Target, a regulatory protein: MRTRTRPNQDIRDMLKDNGLTQWDLCKALELSEMTLYRRLRDELPEDQKQEYMKVIERLITLNA

Starting binder, a nanobody (VHH) of 116 residues: QVQLQESGGGLVQAGGSLRLSCVASGRISSLDPMVWFRQAPGKERKFVAAILGGYTKYAESVKGRFTISRDNAKNTVHLQMNSLKPEDTAVYYCHSILLWTGPQYWGKGTQVTVSS

Structure prediction before any mutation:
């Protein structure tokens, strides 16, 4: 089966829609760019996705 | 509830440096955003710098001169202030919006005075 969207499109869209980059998320999570790139290649489990979403919301608050 | 205590202020000549500290009374996570604000007499509080994990953000007026950092083992956030100018004179406050769901916590602040 082939999907038309990339894995974790919701995370990718939330970053883009708020003027944030994966690099910003790397810095907040204290991960290397390669590590985050690899983690986002496959859809994250829901519990881990929610942890990433919480960090993104905090980044949005700081940029508001 | 967590209480925040600022320290490290003082009187310094223009061009000098100060290092501010903000100590939290309870445990804070690297994923809790911490922010420095400053308030000059008769002015509203203004954003200075923020830290969330390794992510940092600075007001344009302080970029390149101020550095925010975090020591999670000591529940402490620092603001290294270099190349100080008289316009940096203010009371500096640290703050966290996400430590609890109630009203925001502010410390008492620490006075920074920069003489020409």
């Amino acid at each position: 089966m082939r999907t038309r969207t990339r894995p974790n499109q919701d995370i990718r869209d939330m970053l883009k829609d708020n003027g944030l980059t994966q690099w910003d998320l790397c810095k907040a999570l204290e991960l290397s760019e390669m590590t985050l790139y690899r983690r986002l290649r496959d859809e994250l489990p829901e519990d881990q996705k929610q942890e990433y979403m919480k960090v993104i919301e905090r980044l949005i608050t700081l940029n508001a | 509830q967590v209480q925040l205590q600022e320290s490290g202020g003082g009187l310094v000549q223009a061009g000098g440096s100060l290092r501010l500290s903000c100590v939290a009374s309870g445990r804070i996570s690297s994923l809790d955003p911490m922010v420095w604000f400053r308030q000059a007499p008769g002015k509203e509080r203004k954003f200075v710098a923020a830290i969330l994990g390794g992510y940092t953000k600075y007001a344009e007026s302080v970029k390149g001169r101020f550095t925010i950092s975090r020591d999670n083992a000591k529940n402490t956030v620092h603001l290294q202030m270099n190349s100080l100018k008289p316009e940096d004179t203010a009371v500096y406050y640290c703050h966290s919006i996400l430590l609890w769901t109630g009203p925001q916590y502010w410390g008492k602040g620490t006075q920074v005075t920069v003489s020409s």

The site was mostly helical. Target residues A28, L29, V55, L59 and L62 formed a nonpolar patch, bordered by polar groups including D24, K27, E30, R58 and N63. Residues are numbered sequentially along each chain, without an antibody numbering scheme. All structures and effects described here were computed from models of the interface, and none was measured.

At the start, the binder's CDR2 loop supplied most of the contacts. Its L52 lay against target A28, R58, L59 and L62, and its Y55 against D24, K27, A28, L59 and L62. The backbones of binder G54 and Y55 hydrogen-bonded to that of target K27. From CDR1, L31 touched target V55, and P33 touched R58 and L62. Each new design mutated the baseline, the best binder found up to that point, which was initially this one.

The first design, L52->D, was predicted to impair binding severely. The leucine had sat in a largely nonpolar hollow, and with aspartate the complex could not be modelled with confidence. Burying a carboxylate means stripping away its water, a cost that nearby target R58 apparently did not repay.

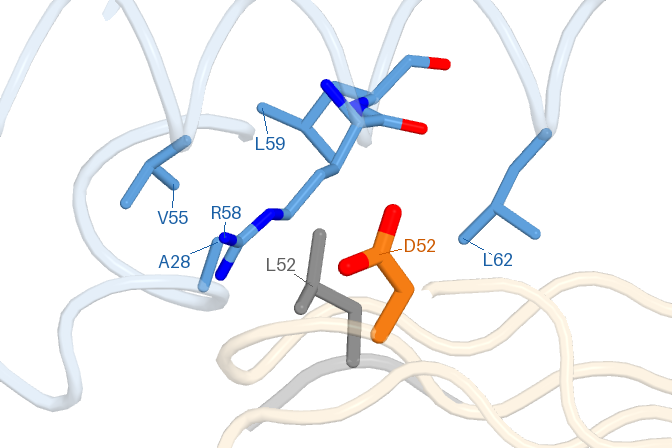
L52->D overlaid on the earlier pose near target A28, R58, L59 and L62, with the old side chain gray, the new one orange and target residues blue. Throughout, dashed lines are the polar contacts of just the one model drawn; the description keeps to bonds found in a majority of the models.

P33->Q + L52->D + I97->H + L98->W came out far behind in the prediction, with no reliable binding mode. The design replaced a proline that touched target R58 and L62, and two CDR3 residues that only grazed the target. Since the aspartate had been enough to lose the pose alone, little could be learned about the other mutations.

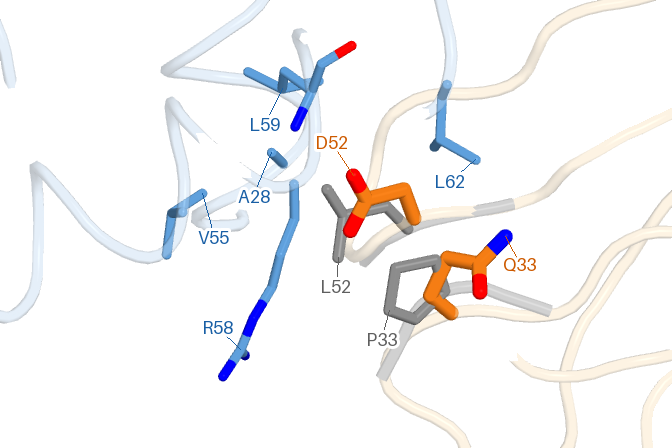
L52->D and P33->Q overlaid on the earlier pose near target A28, R58, L59 and L62.

A50->Y + G53->N + Y55->H ranked much lower, and its placement was uncertain. Binder A50 had rested on target L62, while G53 skimmed K27, A28 and E30. Enlarging both may have crowded the loop, and histidine offered less nonpolar surface than tyrosine, but these effects could not be separated.

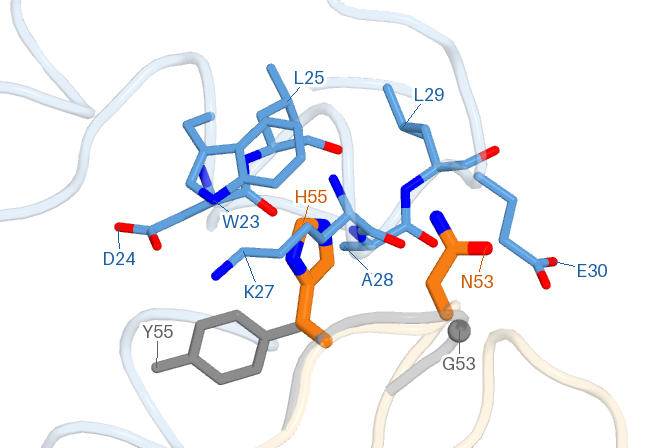
Y55->H and G53->N overlaid on the earlier pose near target D24, K27, A28 and E30.

For G53->D + G54->D + I97->Y + L98->Y, the prediction was a large loss of binding and no dependable pose. Glycine permits backbone angles that other residues resist, so replacing the pair could have disturbed the hydrogen bond from binder G54 to target K27. The tyrosines also added bulk near target R58 and T61.

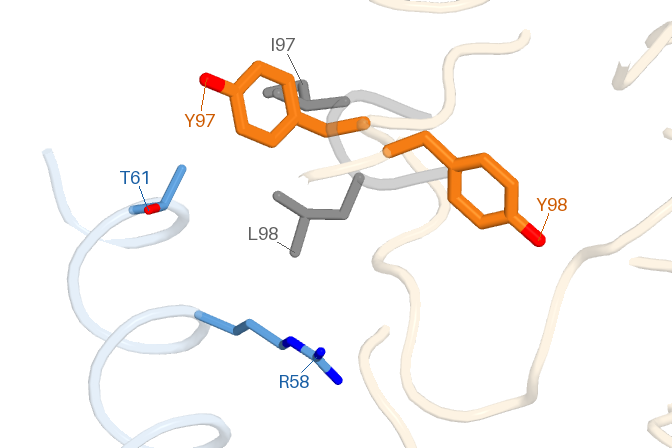
I97->Y and L98->Y overlaid on the earlier pose near target R58 and T61.

L52->M + Y55->R + I97->T also fell far behind the baseline and yielded no convincing complex. Methionine kept binder position 52 nonpolar, but arginine put a positive charge where a ring had covered target leucines, close to K27. That was a plausible cause, though it was not tested alone.

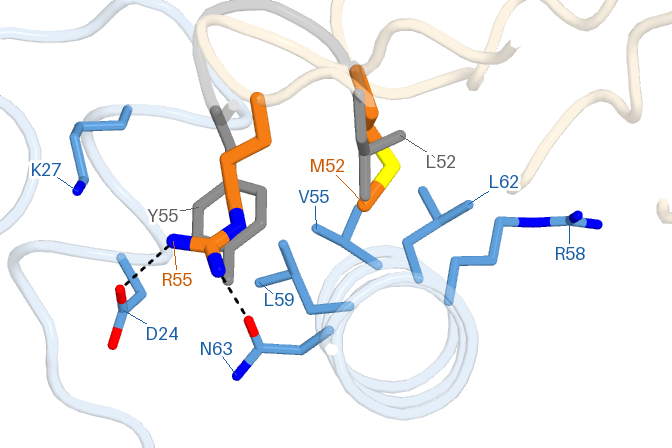
Y55->R and L52->M near target D24, K27, R58, L59 and L62.

Y55->F left predicted binding about the same. Phenylalanine preserved the packing against target D24, K27, A28, L59 and L62, although the hydrogen bonds to N63 and the K27 backbone were no longer seen. The ring therefore seemed to matter more than its hydroxyl. The baseline kept its tyrosine.

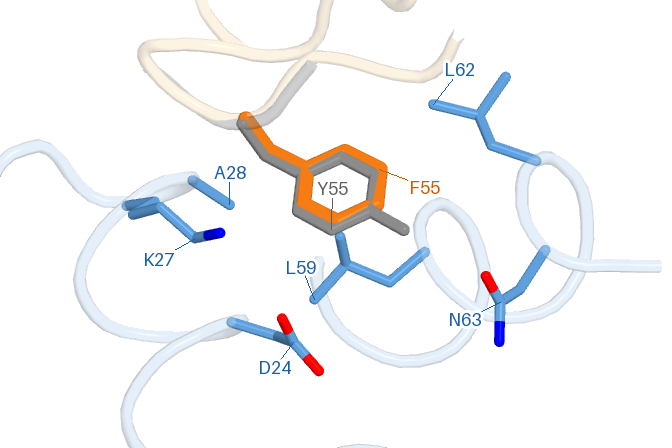
Y55->F near target D24, K27, A28, L59, L62 and N63.

With L52->W + G53->I + G54->E, the ranking dropped sharply and no trustworthy pose emerged. Tryptophan may have been too large for the hollow that leucine filled. Both binder glycines beside target K27 were replaced as well, so a distorted loop was an equally reasonable explanation.

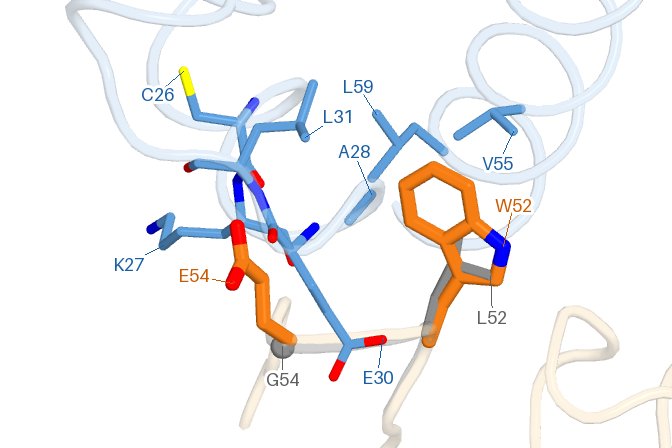
L52->W and G54->E overlaid on the earlier pose near target K27, A28, E30 and L59.

M34->R + L52->I + Y55->W was predicted to improve binding and became the baseline. Isoleucine kept the target partners of leucine. Tryptophan kept those that tyrosine had packed against and hydrogen-bonded to target D24, as an indole NH can, in place of the bonds to K27 and N63. Binder position 34 made no lasting contact before or after.

Elsewhere, binder S30 gained a hydrogen bond to target E30, L31 met target L29, and V35 met target L62, while binder K57 lost its bond to the L62 backbone. The broader ring was an attractive explanation for the gain, but no mutation could be credited individually.

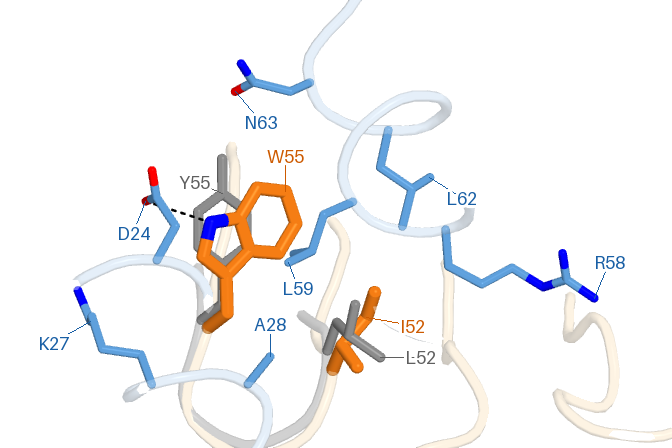
Y55->W and L52->I near target D24, K27, A28, R58, L59 and L62.

K57->E ranked far lower than this new baseline. The binder's lysine had lain along target L62 and N63 and hydrogen-bonded to the N63 backbone, and with glutamate the pose became uncertain. The end of a helix exposes carbonyl oxygens, which would suit a positive hydrogen-bond donor and repel an acid.

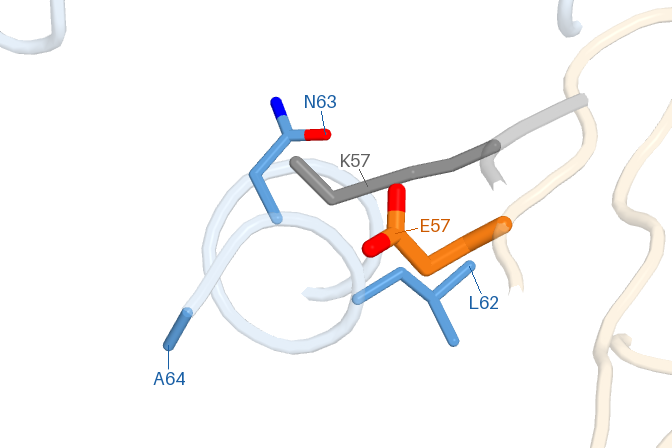
K57->E near target L62, N63 and A64.

G53->Y was predicted to impair binding greatly, leaving no credible pose. Binder G53 had only brushed target K27, A28 and E30, but sparse contact did not imply spare room. The loop probably needed either the small size of glycine or its backbone freedom.

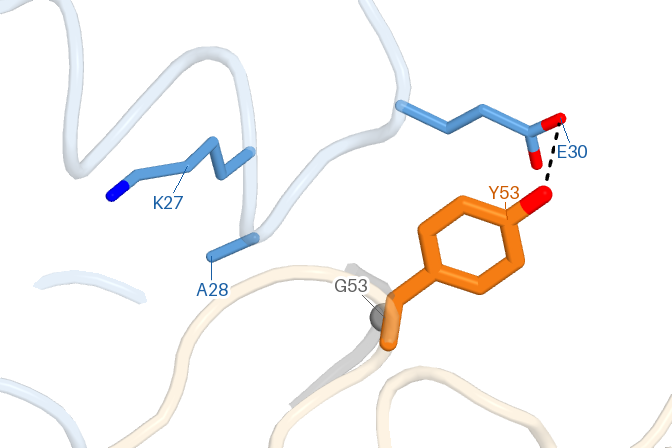
G53->Y near target K27, A28 and E30.

T101->S came out ahead in the prediction and was carried forward. Neither residue at this CDR3 position touched the target consistently, and the only contact change was that binder K57 stopped packing against target L62. The contacts did not explain the gain.

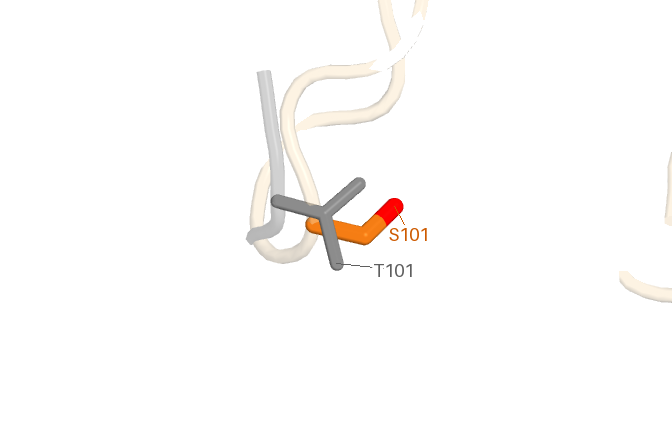
T101->S, with no target residue close enough to be drawn.

L31->I + V35->Q + G53->L ranked far lower and could not be placed reliably. Binder L31 had packed against target L29 and E51, and V35 lay at the edge of L62. Altered branching or added polarity might have hurt there, but the loss of G53 could have sufficed, as it had with tyrosine.

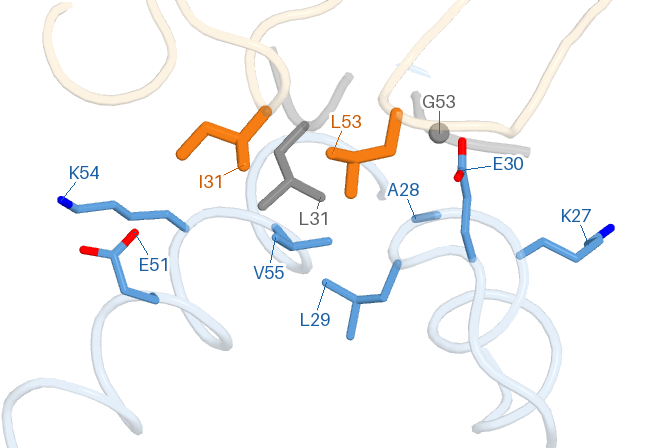
L31->I and G53->L near target K27, A28, L29, E30 and E51.

A large loss of binding was predicted for S30->G + L31->R + P33->G + L99->S. The complex could still be modelled, but its interface had thinned. Binder position 30 lost its hydrogen bond to target E30, position 33 its packing on R58, and position 99 its packing on K54 and V55. Binder W100 also left target Q50 and E51.

The new arginine kept contact with target L29 but not E51, and its backbone bonded to R58, while binder K57 regained its bond to the L62 backbone. These additions evidently did not make up for the losses.

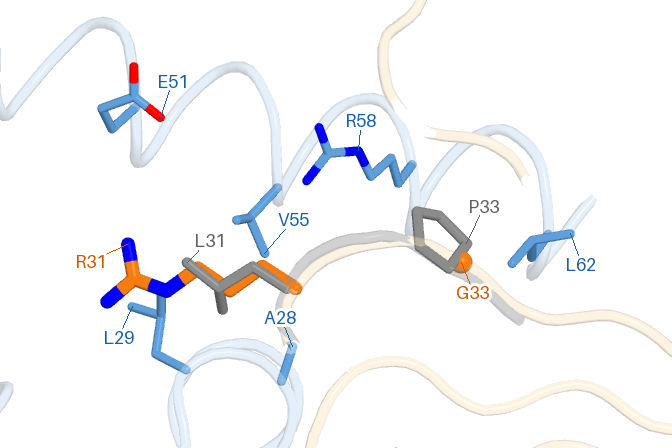
L31->R and P33->G near target L29, E51, V55, R58 and L62.

L31->S + I52->S + G53->K + L98->P came out far behind, without a well-defined pose. The serines removed nonpolar bulk from the target patch, lysine displaced the sensitive glycine, and proline constrained a binder backbone that had hydrogen-bonded to target R58. Any of these could have contributed.

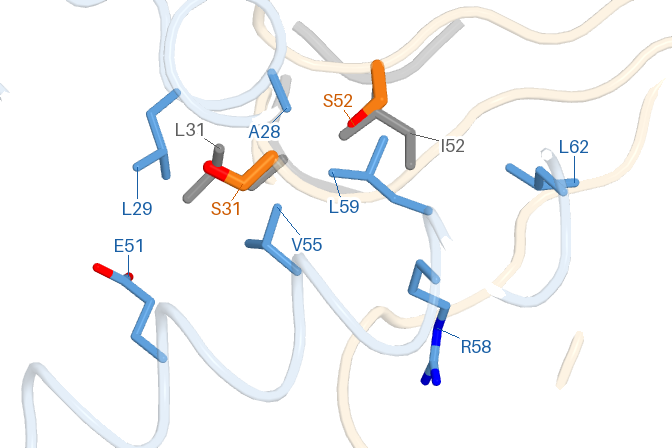
I52->S and L31->S overlaid on the earlier pose near target A28, L29, R58, L59 and L62.

L99->K was predicted to impair binding, though less drastically. Leucine had packed against target K54 and V55, whereas lysine merely grazed R58, perhaps repelled by the two basic residues. Binder W100 lost target Q50 and E51, and I52 lost A28. A new salt bridge between binder D32 and target R58 did not compensate.

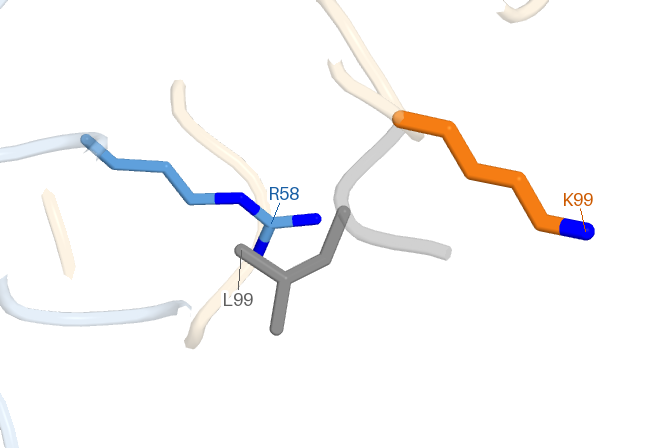
L99->K near target R58, with the old binder overlaid on the new pose.

I97->E + L99->I + P103->D + Q104->T ranked higher and became the baseline. Binder I97 had scarcely reached target R58, but glutamate packed against it and formed both a salt bridge and a backbone hydrogen bond with it. Isoleucine at 99 kept contact with target K54 but not V55, and positions 103 and 104 stayed clear of the target. Charge pairing with R58 was the likeliest source of the gain, although it was not isolated.

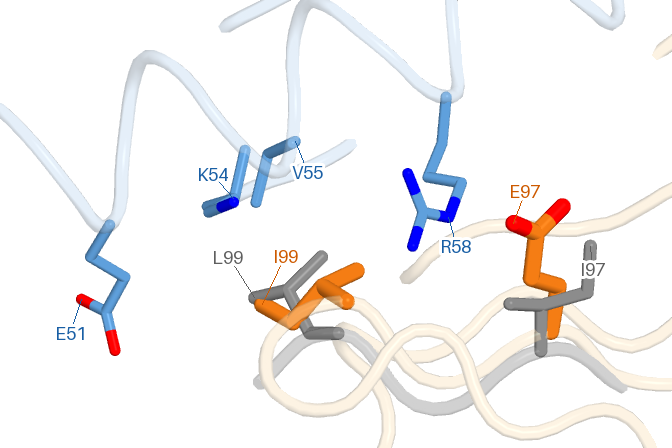
L99->I and I97->E near target E51, K54, V55 and R58.

G53->D lowered the ranking sharply, and the pose was again uncertain. Repulsion from target E30 was possible, but tyrosine alone had also lost the pose. A need for glycine's size or flexibility fitted both results better.

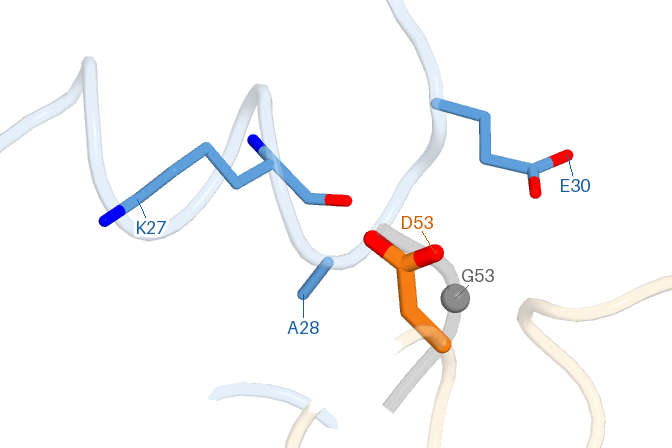
G53->D near target K27, A28 and E30.

The best design overall carried M34->R + L52->I + Y55->W + I97->E + L99->I + T101->S + P103->D + Q104->T. It ranked far higher than the starting binder and had a confidently predicted interface.

Its sequence was: QVQLQESGGGLVQAGGSLRLSCVASGRISSLDPRVWFRQAPGKERKFVAAIIGGWTKYAESVKGRFTISRDNAKNTVHLQMNSLKPEDTAVYYCHSELIWSGDTYWGKGTQVTVSS

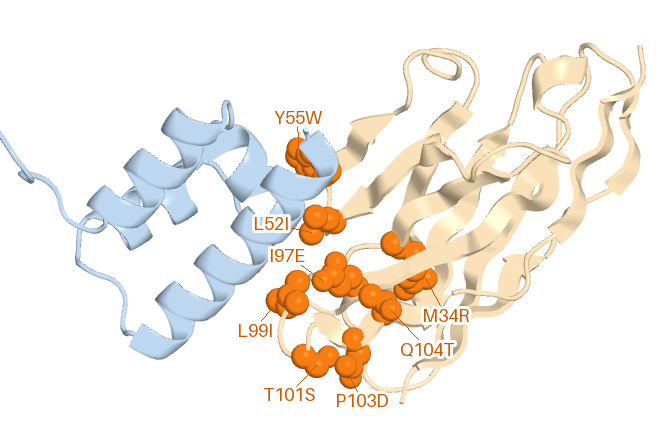
The whole final complex, with the target pale blue, the binder pale orange and the side chains that differ from the start as orange spheres.

For this target, the predictions favored a CDR2 loop that covered the nonpolar patch around target A28, L59 and L62. That meant leucine or isoleucine at binder position 52 and a large aromatic ring at 55, where tryptophan could also bond to target D24. They favored keeping glycine at 53, where every design with a replacement lost its pose, and lysine at 57, beside the target backbone at N63. Glycine at 54 also seemed worth keeping, though it was never changed alone.

Around this core, the favored binder paired E97 with target R58 and set an aliphatic residue at 99 against K54, with W100 lying over Q50, E51 and K54. In CDR1, S30 bonded to target E30, while L31, P33 and V35 extended the nonpolar cover. The clearest things to avoid, according to the predictions, were an acid at binder position 52 or 57, a side chain at 53, and a positive charge at 99.